Reading the interface between a minibinder and a halobacterial output domain

The starting design was a 77-residue minibinder that lay against its target, a Halobacterial output domain-containing protein from Halobacteriales, using its first helix, its first strand and the loop between them. All structures and binding effects here were computed, not measured, and reflect how a structure prediction model judged each interface.

Target sequence: MENSSSRVDGGRGTGQTISKTFDWSETPPSVAVVRLLSVATNADPTEVEPLAETVDPDALDRLVPSMDAESHLEFTHCCLSIVLYGDGRAAVESEDC

Starting binder sequence: PPAEEYADAIAVILSYRKEGDKPIKLVLADGDKEYTINIIINDKEKFREKLKEKIKGKDISKITPEEFAKIIEEVQQ

Predicted complex (target, then binder):
């Protein structure tokens, strides 16, 4: 009975896709990415590697909301694959570096 | 969306690319078809200059996703 303890944690979430649908008029794509990265890495948003090291955040905020619903932008930031759709869908997935 | 807005945004994004970085992929939907653009440009100013030359005299409001993808691929060669 004691051996049924659920002590095994960690590692199991590695490689999972984290996704959420945002309203680009309320949450800019650059902010949404940081939030998803924070969740995916289990880190405080201030500890996430700055997105500006990979892409211009202002450019994301202009481009992504202007795209058709099924159009999307894909890029890699710190070994994480990021996908942003024009209709608000966003996803982050770990990838092998 | 107007091709000029896309081109400007792409050029600004590319100002942060480093040699060896993975390409940024832009997928443009057009009905049931998709057009994939792998953005691999290392020089934002050169990209902007080449793109402006390619679209000079064109009616930018009428450039289709397919035409835009071809133009970007040509500029990146």
């Amino acid at each position: 009975m004691e051996n049924s303890s659920s002590r095994v944690d960690g590692g199991r979430g590695t490689g999972q896709t984290i996704s959420k649908t945002f309203d680009w008029s309320e949450t800019p794509p650059s902010v949404a990415v940081v939030r998803l990265l924070s969740v995916a890495t289990n880190a405080d948003p201030t500890e996430v590697e700055p997105l500006a090291e990979t892409v211009d955040p202002d450019a994301l905020d202009r481009l992504v909301p202007s795209m058709d619903a099924e159009s999307h932008l894909e890029f890699t930031h710190c070994c994480l694959s990021i996908v942003l759709y024009g209709d608000g869908r966003a996803a982050v997935e770990s990838e092998d570096c | 969306p107007p091709a000029e807005e896309y081109a400007d945004a792409i050029a600004v994004i590319l100002s942060y690319r480093k040699e060896g970085d993975k390409p940024i992929k832009l997928v443009l939907a057009d009905g049931d078809k998709e057009y994939t653009i792998n953005i691999i440009i290392n020089d934002k100013e050169k990209f902007r200059e080449k793109l402006k030359e390619k679209i000079k005299g064109k009616d930018i409001s009428k450039i289709t996703p397919e035409e835009f993808a071809k133009i970007i691929e040509e500029v990146q060669q």

The binder's strand paired with a target strand, with backbone hydrogen bonds from K25 and V27 to target E74 and H72, while binder I24 and L26 rested on target L73. Along the binder's helix, Y6 and A9 touched target L63, and V12 and I13 met target A59. In the binder's loop, Y16 lay on target A52, V55 and D56, and K22 formed a salt bridge with target E95. Each mutant was made from the running best and compared with it.

1. When it came to Y6M, in the first helix, predicted binding stayed about where it was. The tyrosine had leaned on target L63, whereas methionine found no lasting partner, and binder Y16 picked up target T54. The ring's contact therefore seemed dispensable in this setting, and the starting design remained the running best.

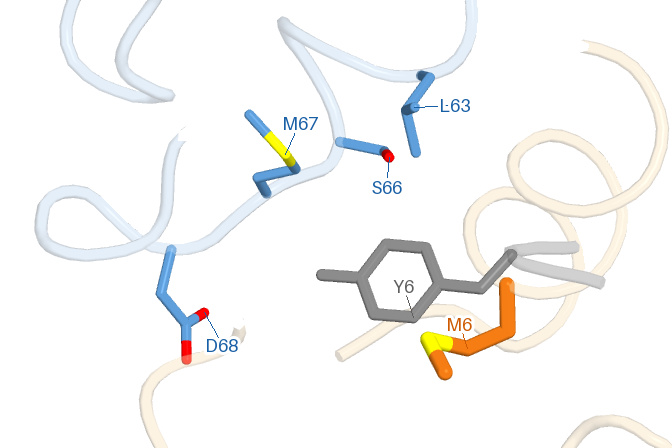
Y6M beside target L63, S66, M67 and D68, with the old side chain in gray, the new one in orange and target residues in blue. Each close-up shows one of several predicted models, with close polar atoms joined by dashes; the description keeps to bonds found in a majority of the models.

2. With V12K, the modelled affinity hardly moved. This helix position gave up its packing on target D56 and A59 and put a positive charge near target R62, while binder I10 gained a contact with target L63. The local changes looked unfavorable, but a flexible lysine may have been able to soften the repulsion.

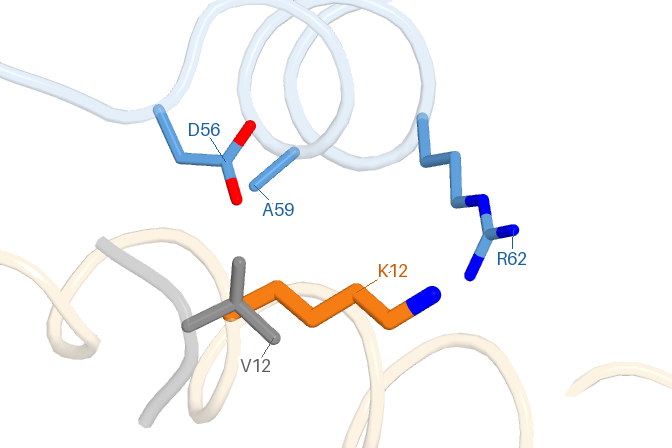
V12K with target D56, A59 and R62.

3. The V12R mutant was predicted to bind about as well as the running best. Arginine kept the contact with target D56 and added a salt bridge to it, but left A59. Other contacts came and went, including the loss of the salt bridge between binder K25 and target E74, so the gains and losses may have cancelled. Valine stayed.

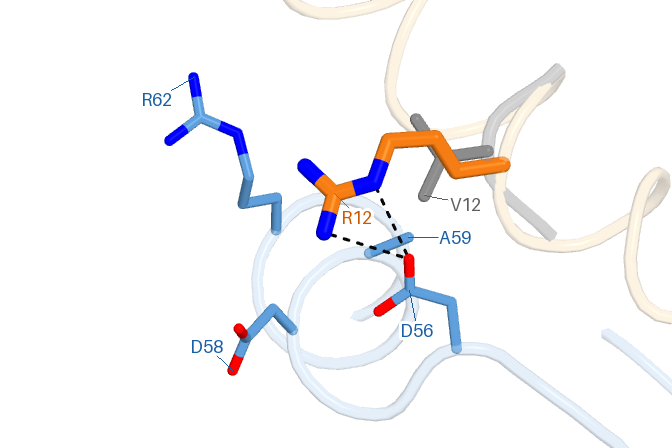
V12R with target D56, D58, A59 and R62.

4. By the model's reckoning, I24Y made about as good a binder as the running best. On the binder's strand, isoleucine had covered target L73 and F75. Tyrosine kept F75, left L73 and reached target T54 and V55, hydrogen bonding to the T54 backbone. Exchanging one patch for another apparently brought no net benefit, and the mutation was not kept.

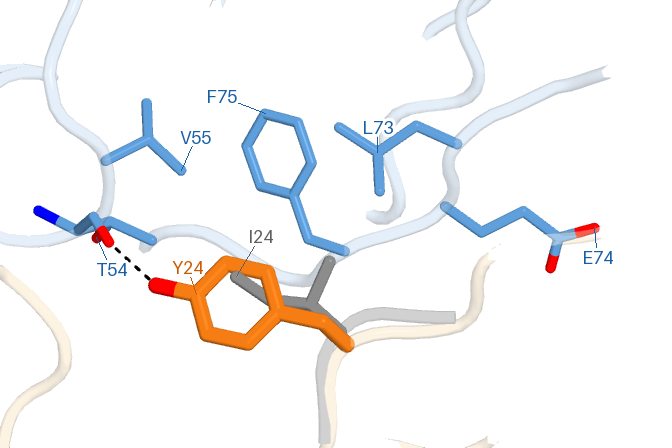
I24Y among target T54, V55, L73, E74 and F75.

5. As for L28E, computed binding got far worse. The leucine, also on the strand, had only grazed target S71, yet the mutant could not be placed on the target with any confidence. Direct contacts did not explain this. One possibility is that the leucine supported the binder's own fold, where a charged side chain would be a poor substitute.

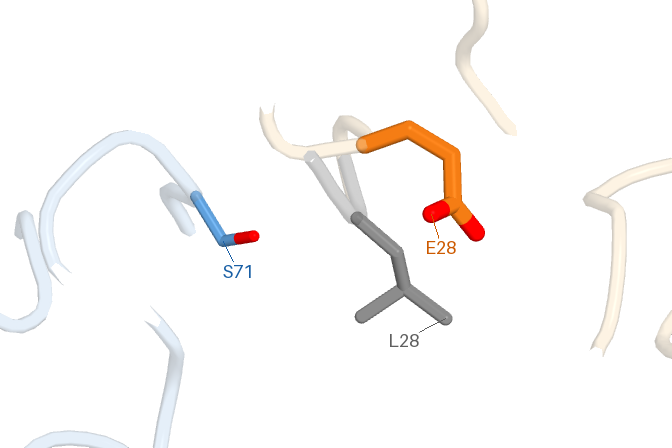
L28E near target S71.

6. With Y16M, the predicted affinity rose sharply. Tyrosine had lain on target A52, V55 and D56, whereas methionine settled against T54, V55 and F75, and the whole binder shifted. Binder E5, D8 and V12 gained contacts with target M67, R62 and L63 respectively, while binder I24 lost target L73 and F75. A flexible, nonpolar side chain reaching F75 may have helped the helix seat better. This mutant became the running best.

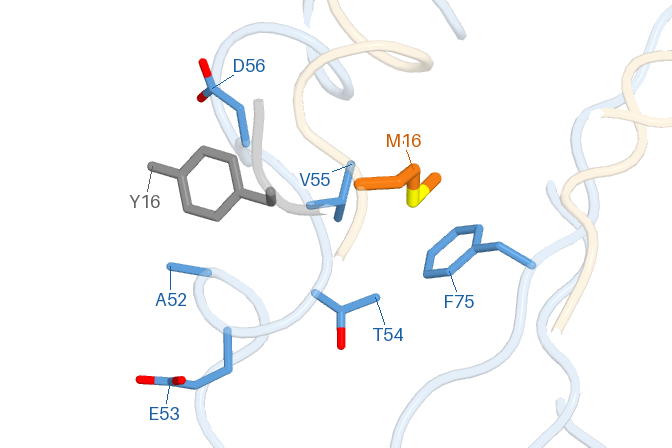
Y16M with target A52, E53, T54, V55, D56 and F75.

7. The E5Y mutant was expected to bind the target better. Glutamate, early in the helix, had touched only target M67, while tyrosine spread across L63, S66 and M67. Binder P2 also met target S66. An aromatic ring plausibly suited this largely nonpolar patch better than a carboxylate, even though binder E34 now sat near the like charge of target E70. E5Y was carried forward alongside Y16M.

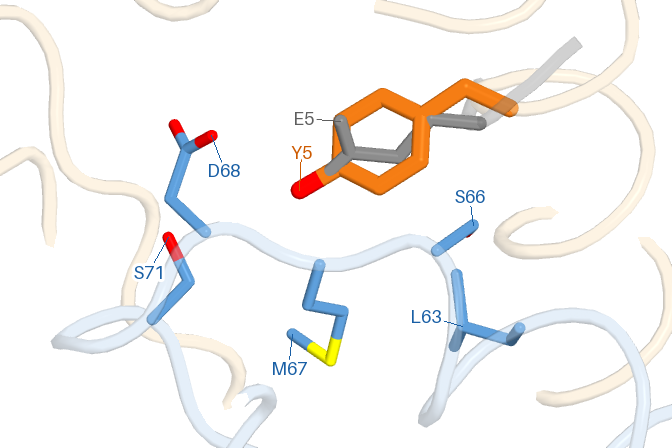
E5Y with target L63, S66, M67, D68 and S71.

8. The model rated the double mutant M16Y and E66A a stronger binder than the running best. The restored tyrosine kept methionine's contacts with target T54 and F75, dropped V55 and hydrogen bonded to the backbone of target T76, a different seat from the one it had at the start. Binder V12 gained target L73, and binder E19 gained contacts with target C78 and C79. Binder position 66, in the third helix, had no stable contact with the target before or after. The new hydrogen bond was an appealing explanation, but neither mutation was tested alone, and both were carried forward.

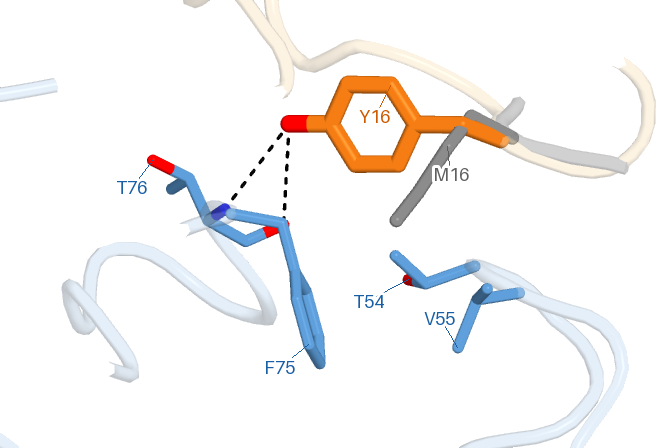
M16Y with target T54, V55, F75 and T76.

9. When it came to S15V, predicted binding got much worse. At the end of the first helix, serine had nestled against target V55 and D56 and hydrogen bonded to the D56 backbone. Valine, which has no hydroxyl, only brushed target T54, and neighboring binder Y16 lost its hold on target F75 and T76. Removing one small polar anchor seemed to unsettle the adjoining loop, so serine was retained.

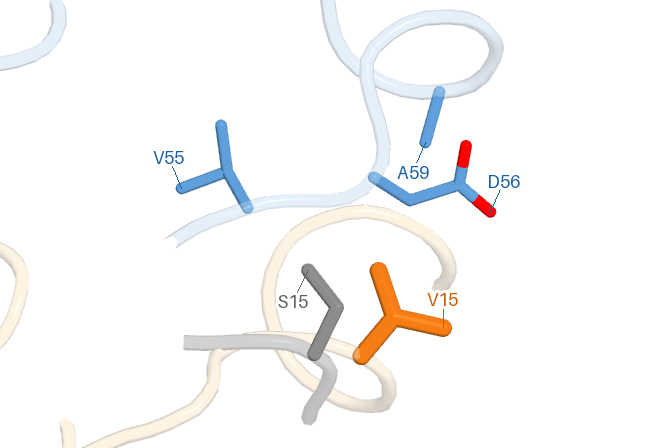
S15V with target V55, D56 and A59.

10. With L26Y, the computed affinity fell. Tyrosine kept this strand position's contact with target L73 and added M67, but binder V12 lost target L73 and binder P2 lost target S66. The larger ring may have crowded the area where the binder's helix and strand met the same target surface. Leucine stayed.

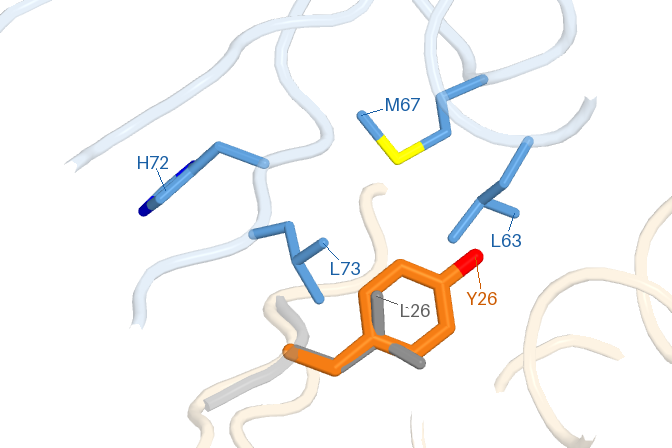
L26Y with target L63, M67, H72 and L73.

11. The K22H mutant bound about equally well, according to the prediction. In the running best, this loop lysine lay against target T76 and E95 and hydrogen bonded to the backbone of target D96. Histidine preserved all of that and added a hydrogen bond to E95, while binder E19 stopped packing against target C78. It appeared to do much the same job as lysine and was not adopted.

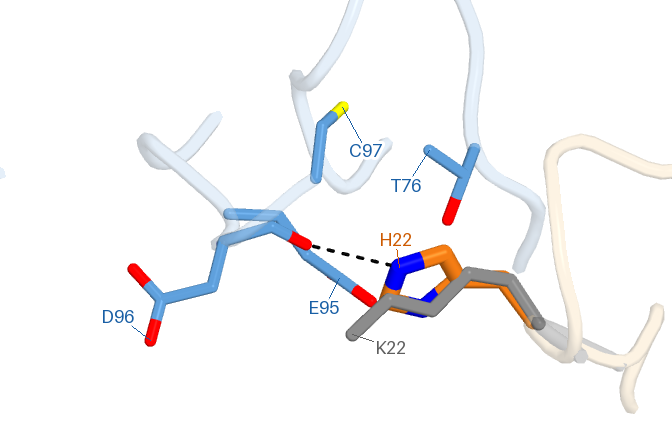
K22H with target T76, E95, D96 and C97.

12. By the model's estimate, K22R was on a par with the running best. Arginine retained the contact with target T76 and the bond to the D96 backbone, and it engaged target E95 through a salt bridge. Charge pairs near solvent often give little net return, because both partners are already well hydrated, and that may have applied here. Lysine remained.

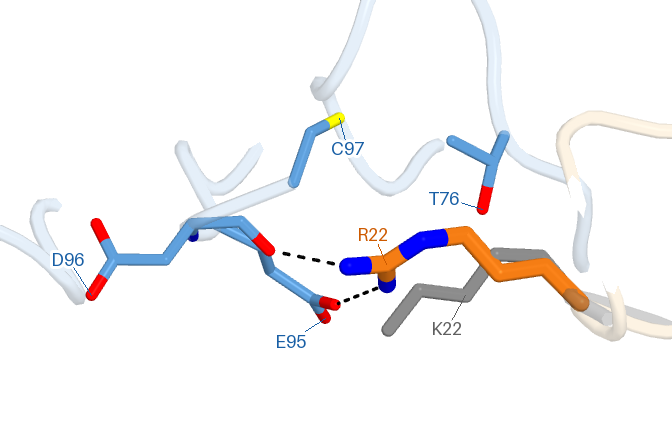
K22R with target T76, E95, D96 and C97.

13. For A11Y together with S15L, modelled binding got far worse. Binder position 11 only skimmed target A59, whether as alanine or tyrosine. Leucine at 15 still touched target D56 but lost the backbone hydrogen bond and the contact with V55. New interactions from binder R17 and K18, including a salt bridge from K18 to target E49, did not rescue it. The S15V result made the lost serine the likelier cause, although A11Y could not be cleared. Neither was kept.

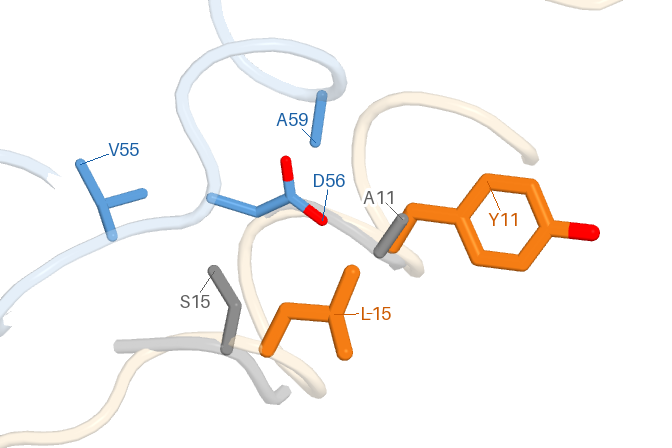
S15L and A11Y with target V55, D56 and A59.

14. With K25H, the expected affinity dropped. The backbone pairing with target E74 survived, and histidine even added packing against that residue. Back in the loop, however, binder E19 lost its contacts with target C78 and C79. Giving up a positive charge near acidic E74 might also have mattered, but the lysine had no salt bridge there in the running best, so the local contacts left the cause unclear.

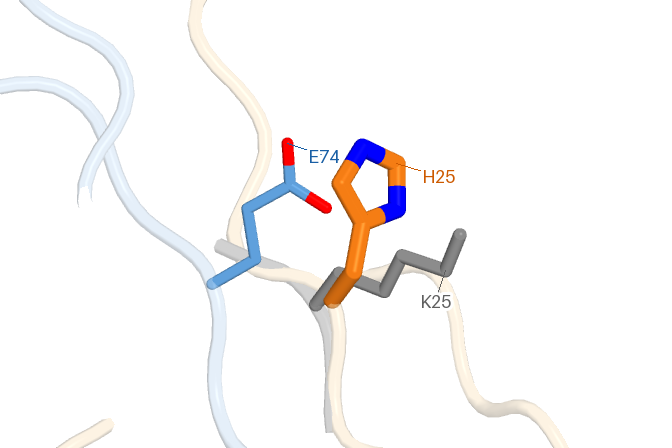
K25H next to target E74.

15. The mutant combining A9Y and E19W was predicted to bind far worse. Tyrosine at 9 kept alanine's contact with target L63 and extended to M67, while binder Y5 lost both, which suggested that the two rings competed for one patch. In the loop, glutamate had hydrogen bonded to the backbones of target C78 and C79, whereas tryptophan made no persistent contact. Either mutation, or both, could have done the damage.

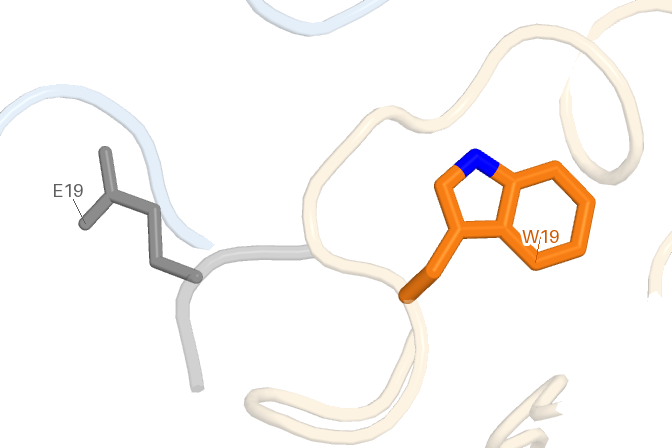
E19W, with the old binder overlaid on the new pose and no target residue near enough to be drawn.

16. In the model's judgment, D8N with Y16W gave a much weaker binder than the running best. Asparagine stayed against target R62 and L63 and hydrogen bonded to target S66 and the R62 backbone, but lacked aspartate's salt bridge to R62. Tryptophan covered target T54, V55 and F75 without tyrosine's bond to the T76 backbone. Binder P2, A9 and V12 also lost contacts. With two specific polar interactions removed together, the blame could not be divided.

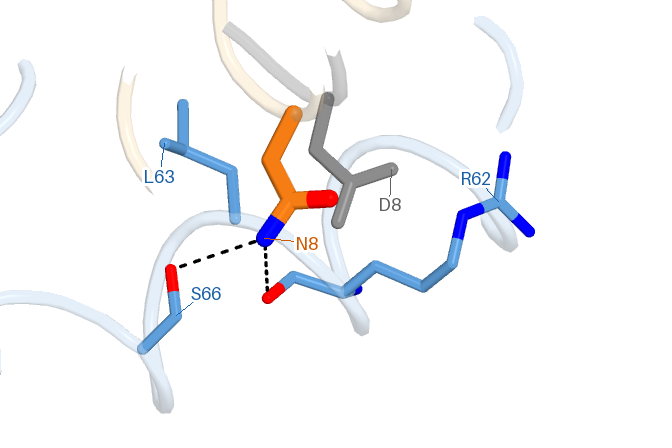
D8N with target R62, L63 and S66.

17. As for S15Y, predicted binding got worse. Tyrosine touched target A52, T54, V55 and D56, and it hydrogen bonded to the backbone of A52 in place of D56. Binder E19 meanwhile lost part of its grip on target C78 and C79. The penalty was milder than with the smaller valine, so bulk alone was a poor explanation. What every replacement of this serine shared was the missing bond to D56.

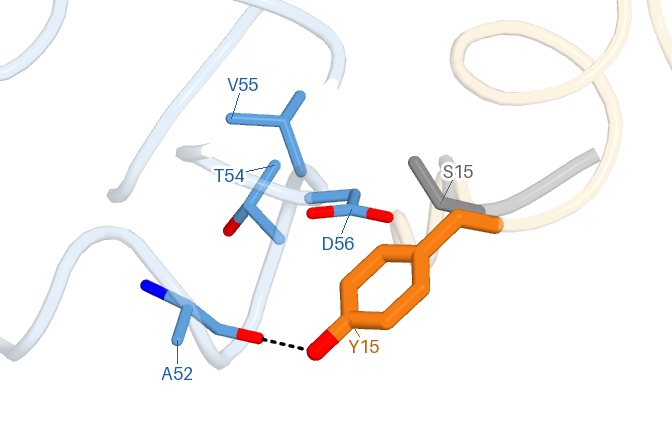
S15Y with target A52, T54, V55 and D56.

The best design overall was mutant 8, which had a confidently modelled interface and was predicted to bind far better than the start. Because binder position 16 had gone to methionine and back, it differed from the start only by E5Y and E66A.

Final binder sequence: PPAEYYADAIAVILSYRKEGDKPIKLVLADGDKEYTINIIINDKEKFREKLKEKIKGKDISKITPAEFAKIIEEVQQ

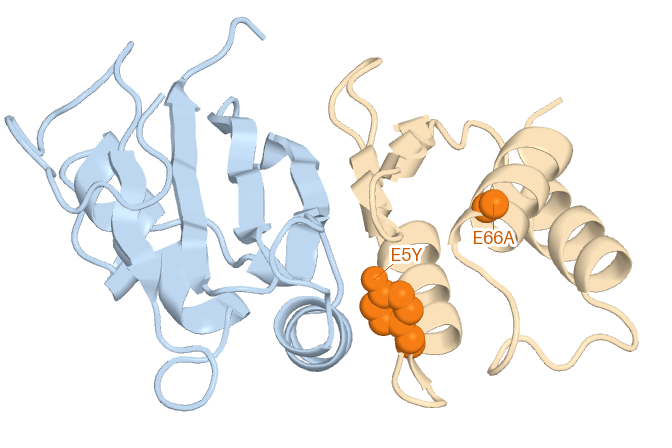
The final complex, with the target in pale blue, the binder in pale orange and the side chains changed by E5Y and E66A as orange spheres.

Taken together, the predictions favored a binder strand paired through K25 and V27 with the backbone of target E74 and H72, with nonpolar I24 and L26 covering target L73 and F75. On the binder's helix they favored an aromatic residue at 5 over target L63, S66 and M67, and a serine at 15 bonded to the backbone of target D56. The best design also had an aspartate at 8 paired with target R62, a small residue at 9, a tyrosine at 16 reaching target F75 and T76, and a glutamate at 19 bonded to the backbone of target C78 and C79, though support for those choices came from double mutants.

Binder position 22 accepted lysine, histidine or arginine, and positions 6, 12 and 24 tolerated the mutations tried in the starting pose. The predictions argued against replacing binder S15, and against a glutamate at 28, a tyrosine at 26 or a histidine at 25. More generally, they disfavored larger side chains whose extra contacts came at the expense of the helix's packing or the loop's hydrogen bonds to the target backbone.